A glutamate on a helix of the target, a PIN domain-containing protein from Phyllobacteriaceae, met side chains from CDR1, CDR2 and the framework of the starting nanobody. All structures and outcomes here were computed from predicted interfaces, not measured.

Target sequence: MPLAVDTNVLARALVDDGSEQAAESRRCMIANEIYVPDSVLLETEWVLRSRLKLSREEINALFAGLLSVPSTTFENKRRMADVVVAHKEGLDFADALHLHSAKGCDAMLTYDEEFIRRSRKIAGATPVRKP

Starting nanobody: QVQLQESGGGLVQAGGSLRLSCAASGSDFRFSRMGWYRQAPGKQRELLASILSLRNTVYADSVKDRFTISRDNAKNTVYLQINSLKPEDTAVYYCNSLDWADWDSATEYWGQGTQVTVSS

In silico complex, binder last:
């Protein structure tokens, strides 16, 4: 049975600060089948960007690496792959996750002009517009 | 307090190579994210390569086949090997570190930069 991880375990496994908790987190994630909820990925991205000051490119590479780990599972792996691509193309990670979670909807409504503009680069994505 | 000192820049002909060095003092280098950036005149500073903590290297797509980041923890030094240089690589190259304090914040340090000029 897989083990779910919280943000503080995932972040420590992805970025080693030399602490004992980072070493423990990494060992646990290597030794087990791991499940990562979308909400944990979203919070982890915020921590990496806002607290640890990592760049878009660095965060994108970490998440792409996580997707390649066979013993790690997600709510929807194909969706998460699409999110990682959209993030590389310039969408904020949260916007990319929202957009790809709305697949099958007529539109994504927002007041965020940057989200609207950047979503146009994402082929086949749900249309993004103001209400 | 961390101080970063870049060296190894200069004038080089197209097709040539340089090895940039960044010596760090004042912190435990092993657990810092170390990165190399460049800034050409009139352009934004761009990340070229970084080493995240102990294991992951990241490269910008534009340089991944030509540039190699490495580090020597015993010397507290990070290197950028830059090969097959083109005139477009002309820029000031900066070393950068991120030190993390228990997930509360990151402290960011920059070197002064080293000029790389590639003649055709």
């Amino acid at each position: 049975m897989p083990l779910a991880v919280d943000t503080n375990v995932l972040a420590r496994a992805l970025v080693d600060d030399g602490s004992e908790q980072a070493a423990e987190s990494r060992r646990c994630m290597i030794a087990n089948e791991i499940y990562v909820p979308d909400s944990v990925l979203l919070e982890t991205e915020w921590v990496l960007r806002s607290r640890l000051k990592l760049s878009r490119e660095e965060i994108n590479a970490l998440f792409a690496g996580l997707l390649s780990v066979p013993s790690t599972t997600f709510e929807n792996k194909r969706r998460m792959a699409d999110v990682v691509v959209a993030h590389k193309e310039g969408l904020d990670f949260a916007d990319a996750l929202h957009l790809h979670s709305a697949k099958g909807c007529d539109a994504m409504l927002t007041y965020d002009e940057e989200f609207i503009r950047r979503s146009r680069k994402i082929a086949g994505a749900t249309p993004v517009r103001k209400p | 307090q961390v101080q970063l000192q870049e060296s190894g820049g200069g004038l080089v002909q197209a097709g040539g190579s340089l090895r940039l060095s960044c010596a760090a003092s004042g912190s435990d280098f092993r657990f810092s994210r170390m990165g190399w950036y460049r800034q050409a005149p009139g352009k934004q500073r761009e990340l070229l390569a970084s080493i995240l903590s102990l294991r992951n290297t990241v490269y910008a797509d534009s340089v991944k086949d030509r540039f190699t980041i490495s580090r020597d923890n015993a010397k507290n030094t990070v290197y950028l090997q830059i090969n097959s240089l083109k005139p477009e690589d002309t820029a000031v190259y900066y070393c950068n570190s991120l030190d993390w304090a228990d997930w509360d914040s990151a402290t960011e340090y920059w070197g002064q930069g080293t000029q790389v000029t590639v003649s055709s």

Numbering runs sequentially along each chain, not by an antibody scheme. Each mutant was made from, and compared with, the best design so far, called the incumbent.

## S50→D and L98→Y

With S50→D and L98→Y, predicted affinity fell sharply. Binder S50 had hydrogen-bonded to that glutamate, target E58, while L98 in CDR3 lay against target K53. The mutant could not be placed reliably. Aspartate may have repelled E58, or tyrosine may have been too bulky.

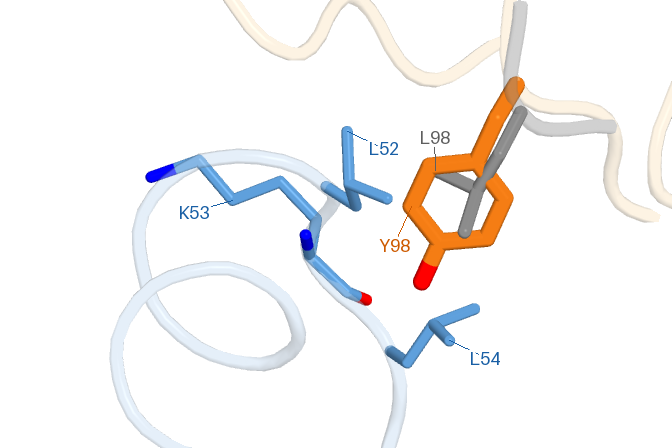
L98→Y overlaid on the earlier pose, with the old side chain gray, the new one orange, and target L52, K53 and L54 blue. Only one of the repeated predictions is pictured each time, with dashes for its possible hydrogen bonds; a bond that most other predictions lack is treated as absent in the text.

## L54→T and L98→Q

L54→T and L98→Q lowered predicted affinity. Threonine kept leucine's contact with target D16 and reached target R26, and glutamine added a hydrogen bond to the target K53 backbone. Losses elsewhere may have outweighed these gains: binder S53 no longer packed against target D16, nor binder W103 against target L52.

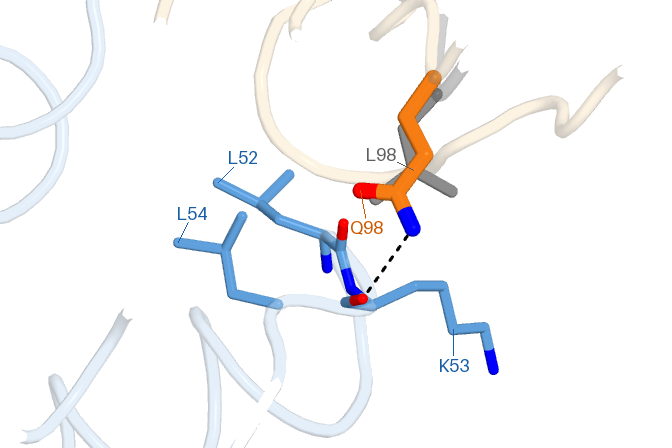
L98→Q beside target L52, K53 and L54.

## L52→N and W103→Q

L52→N with W103→Q brought a steep fall in predicted affinity. Binder L52 had rested on target E58 and L62, and binder W103 on target A11, R12 and L52. No dependable pose emerged, perhaps because polar amides replaced two hydrophobic side chains at once.

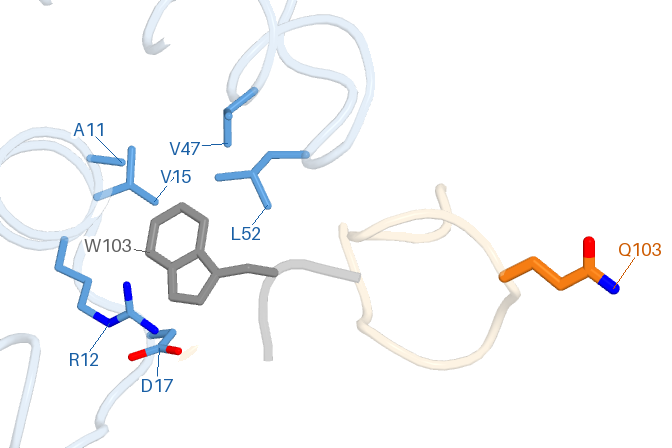
W103→Q overlaid on the earlier pose, near target A11, R12 and L52.

## R55→K and L98→I

After R55→K and L98→I, predicted affinity held about level, and the incumbent stayed. Binder R55 had sat near the similarly charged target R26, whereas lysine made no lasting contact. Isoleucine lay against target K53 much as leucine had.

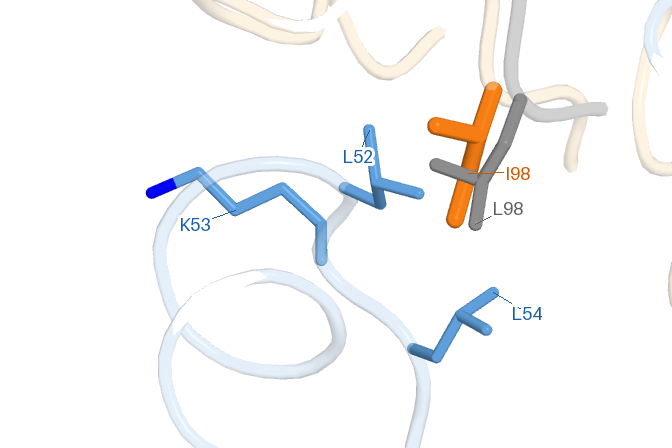
L98→I beside target L52, K53 and L54.

## R33→S and L98→F

R33→S and L98→F sent predicted affinity far down. Serine could not reproduce the salt bridge from R33 in CDR1 to target E58, and phenylalanine put a ring where leucine had met target K53. The pose was uncertain, and either substitution could have been responsible.

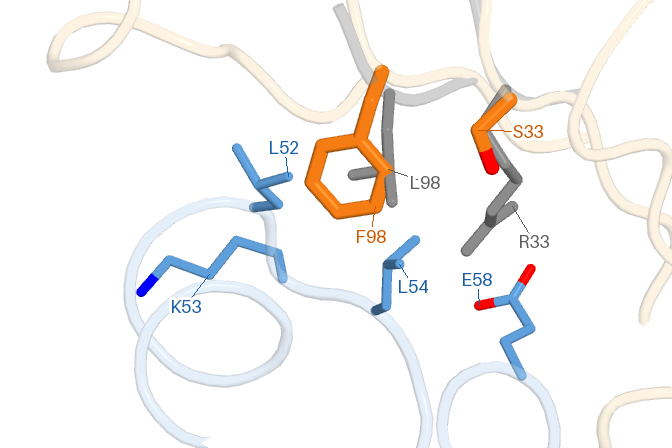
L98→F and R33→S overlaid on the earlier pose, near target K53 and E58.

## S53→G and W103→L

With S53→G and W103→L, predicted affinity rose, and this mutant became the incumbent. Glycine gave up serine's hydrogen bond to the target D16 backbone. Leucine kept tryptophan's contacts with target A11 and R12 and traded target L52 for N8. Binder L52 shifted from target L62 to target L54, and binder D102 gained a salt bridge with target R12. A smaller residue at 103 may have let CDR3 settle against that helix.

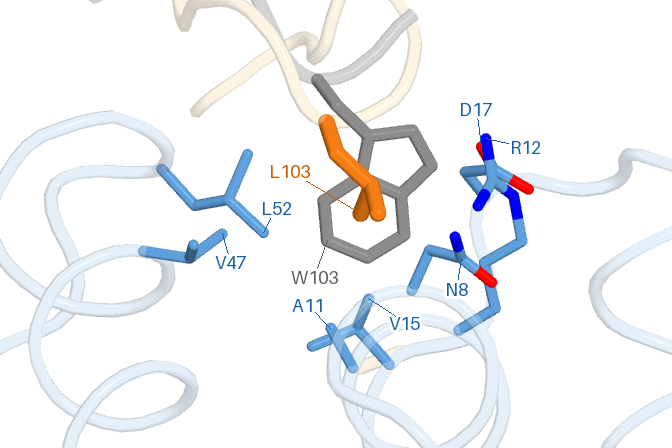
W103→L among target N8, A11, R12 and L52.

## V58→A and A106→T

The mutant carrying V58→A and A106→T fell far in predicted affinity. Binder V58 had covered target E57, E58 and A61. Binder A106 had nestled against target L52 and K53, its backbone hydrogen-bonded to that of target R51. The new pose was unreliable, but alanine may have left a gap, or threonine crowded the backbone pairing.

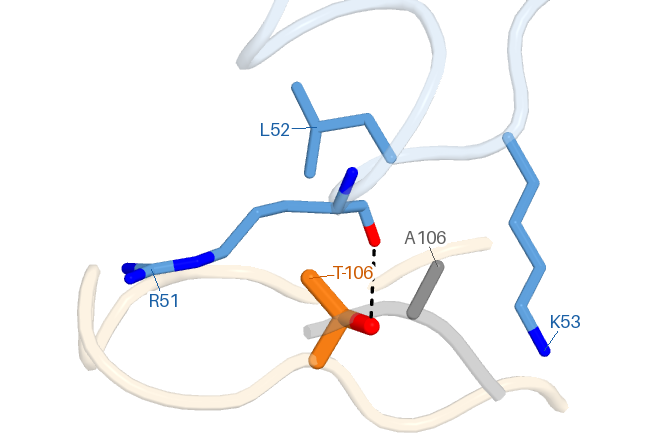
A106→T beside target R51, L52 and K53.

## F31→I and L98→R

Under F31→I and L98→R, predicted affinity fell. The ring of binder F31 had spanned target D16, D17 and G18, whereas isoleucine only grazed D17. Arginine hydrogen-bonded to the target K53 backbone, but binder A106 lost contact with that lysine, and framework D61 lost its salt bridge to target K88.

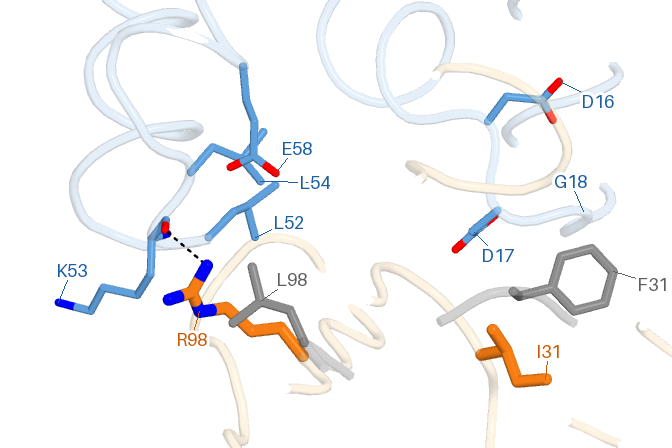
L98→R and F31→I with target D16, D17, G18 and K53.

## F29→P and L52→I

F29→P and L52→I raised predicted affinity greatly, and both were carried forward. In the incumbent, binder L52 had leaned on target L54; isoleucine reached target V15, E58 and L62. Nearby, binder L54 gained contact with target D16, and binder R55 formed a salt bridge to the same aspartate. Isoleucine's branching may have seated CDR2 better. Binder position 29 had no stable contact before or after, though proline could have helped by stiffening CDR1.

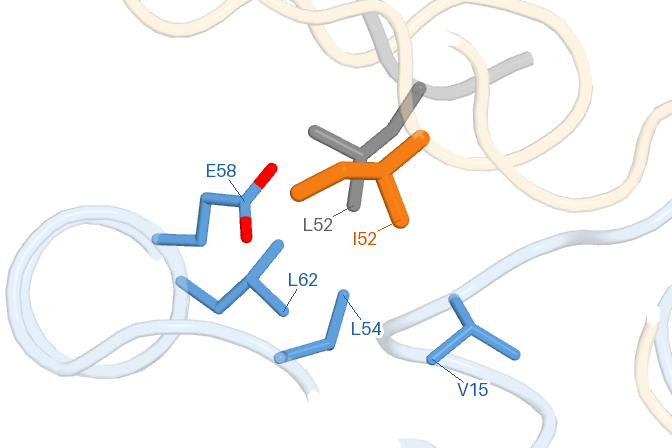
L52→I among target V15, L54, E58 and L62.

## R33→S and L103→D

Combining R33→S with L103→D cut predicted affinity heavily. The salt bridge to target E58 became a hydrogen bond from serine. Aspartate abandoned leucine's packing against target N8, A11 and R12 for a backbone hydrogen bond to target R51. Binder D102 lost its salt bridge, and binder W100 its bond to the target L52 backbone, suggesting that CDR3 had shifted.

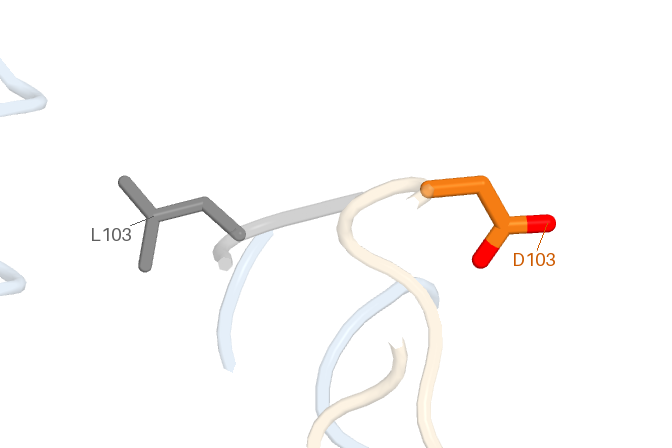
L103→D with the old binder overlaid on the new pose and no target residue close enough to draw.

## L103→P and S105→I

L103→P and S105→I produced a large fall in predicted affinity. Proline also exchanged leucine's packing for a backbone hydrogen bond to target R51, and binder D102 again parted from target R12. Isoleucine lost serine's light touch on target R51 and L52. The recurring pattern suggested that leucine helped hold this loop in place.

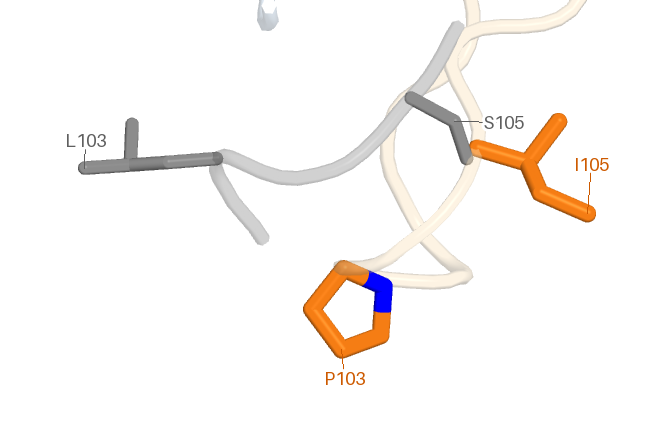
L103→P and S105→I with the old binder overlaid on the new pose and no target residue in drawing range.

## R33→V and N56→T

With R33→V and N56→T, predicted affinity dropped steeply. Valine removed the charge that had paired with target E58. Binder N56 had hydrogen-bonded to the target L14 backbone and touched target L62, a reach the shorter threonine probably lacked. No trustworthy pose remained.

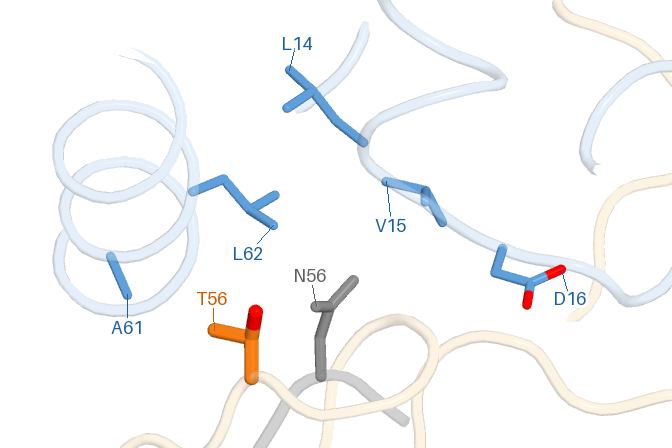
N56→T near target L14, V15 and L62.

## R55→Y and D104→W

R55→Y and D104→W reduced predicted affinity. Tyrosine touched target D16 but could not keep arginine's salt bridge, while tryptophan made fuller contact with target R51 than aspartate had. Charge pairing may have been worth more than aromatic surface, even with target R26 close to the binder's arginine.

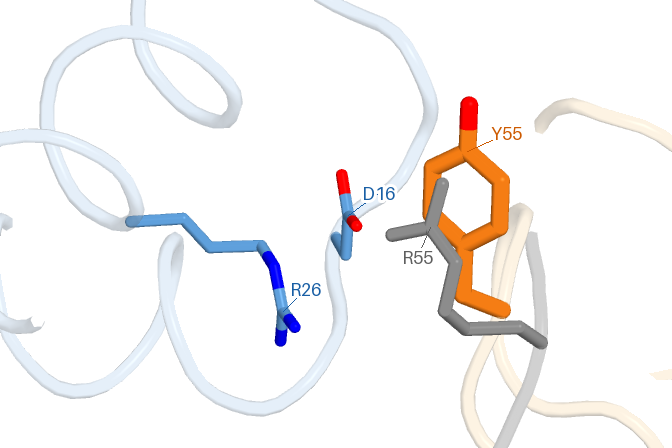
R55→Y beside target D16 and R26.

## T57→I and T107→D

T57→I and T107→D gave a rise in predicted affinity and a new incumbent. Neither position held a steady contact before or after, although binder L103 picked up target L52. The contacts did not otherwise explain the gain.

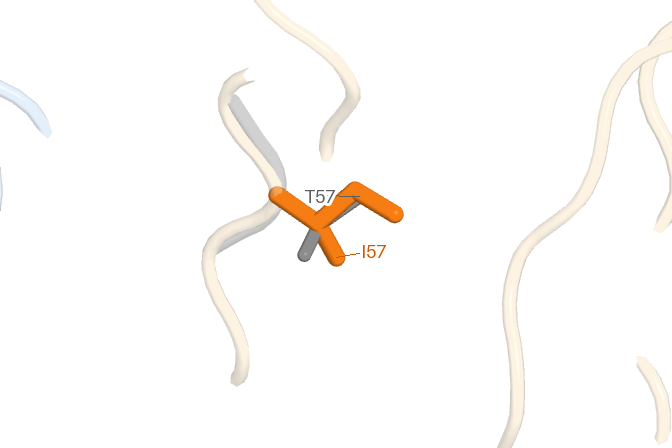
T57→I, with no target residue near enough to draw.

## G53→P and L98→I

Following G53→P and L98→I, predicted affinity fell sharply. Glycine had skimmed target V15, D16 and D17, and proline pressed against D16. Binder L54 lost its backbone hydrogen bond to target D16 and its contact with target G18, and binder I52 left target V15. Isoleucine still met target K53 and had been tolerated earlier, so distortion of CDR2 by proline was the likelier cause.

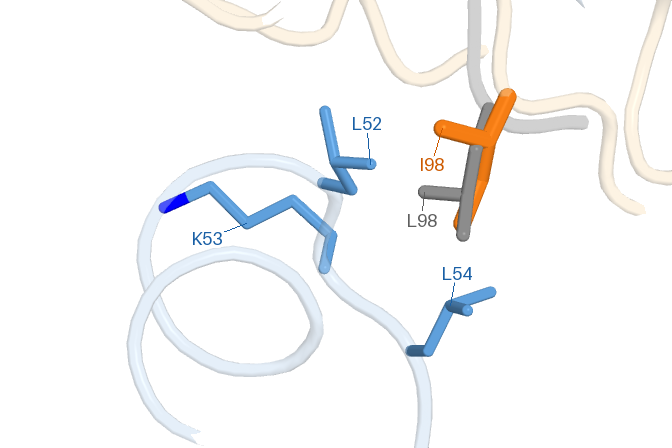
L98→I alongside target L52, K53 and L54.

## The final design

The best design combined F29→P, L52→I, S53→G, T57→I, W103→L and T107→D. Its interface was confidently modelled, and its predicted affinity stood far above that of the start.

Final sequence: QVQLQESGGGLVQAGGSLRLSCAASGSDPRFSRMGWYRQAPGKQRELLASIIGLRNIVYADSVKDRFTISRDNAKNTVYLQINSLKPEDTAVYYCNSLDWADLDSADEYWGQGTQVTVSS

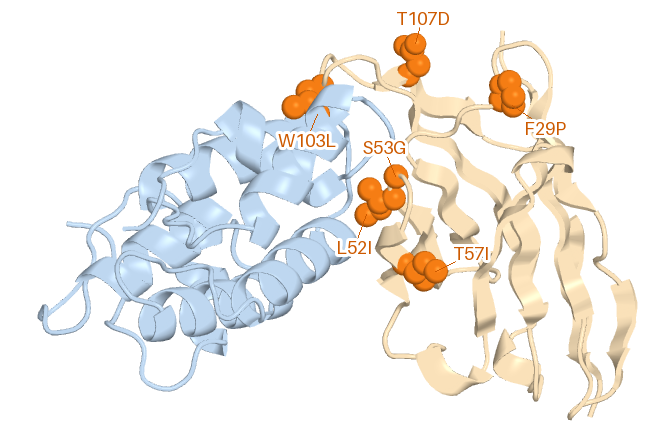
The final complex, with the target pale blue, the binder pale orange, and side chains that differ from the start as orange spheres.

## What the predictions favored

Substitutions came in pairs, so preferences at single positions remained inferences. Around target E58, the predictions favored a positive charge at binder 33, a small neutral hydrogen-bond donor at 50, and branched hydrophobic residues at 52 and 58. Along target L14 to G18, they favored a binder with an aromatic ring at 31, glycine at 53, arginine at 55 and asparagine at 56.

In CDR3, the preferred design kept W100 against target V15, L52 and L54, an aliphatic residue at 98 against target K53, leucine at 103 against target R12 and L52, and a small alanine at 106 where the backbones paired.

Binder changes to avoid were removal of R33, an acid at 50 or 103, a polar residue at 52, proline at 53 or 103, and aromatic or long polar side chains at 98. Each appeared only in mutants whose predicted affinity fell, even when new hydrogen bonds formed.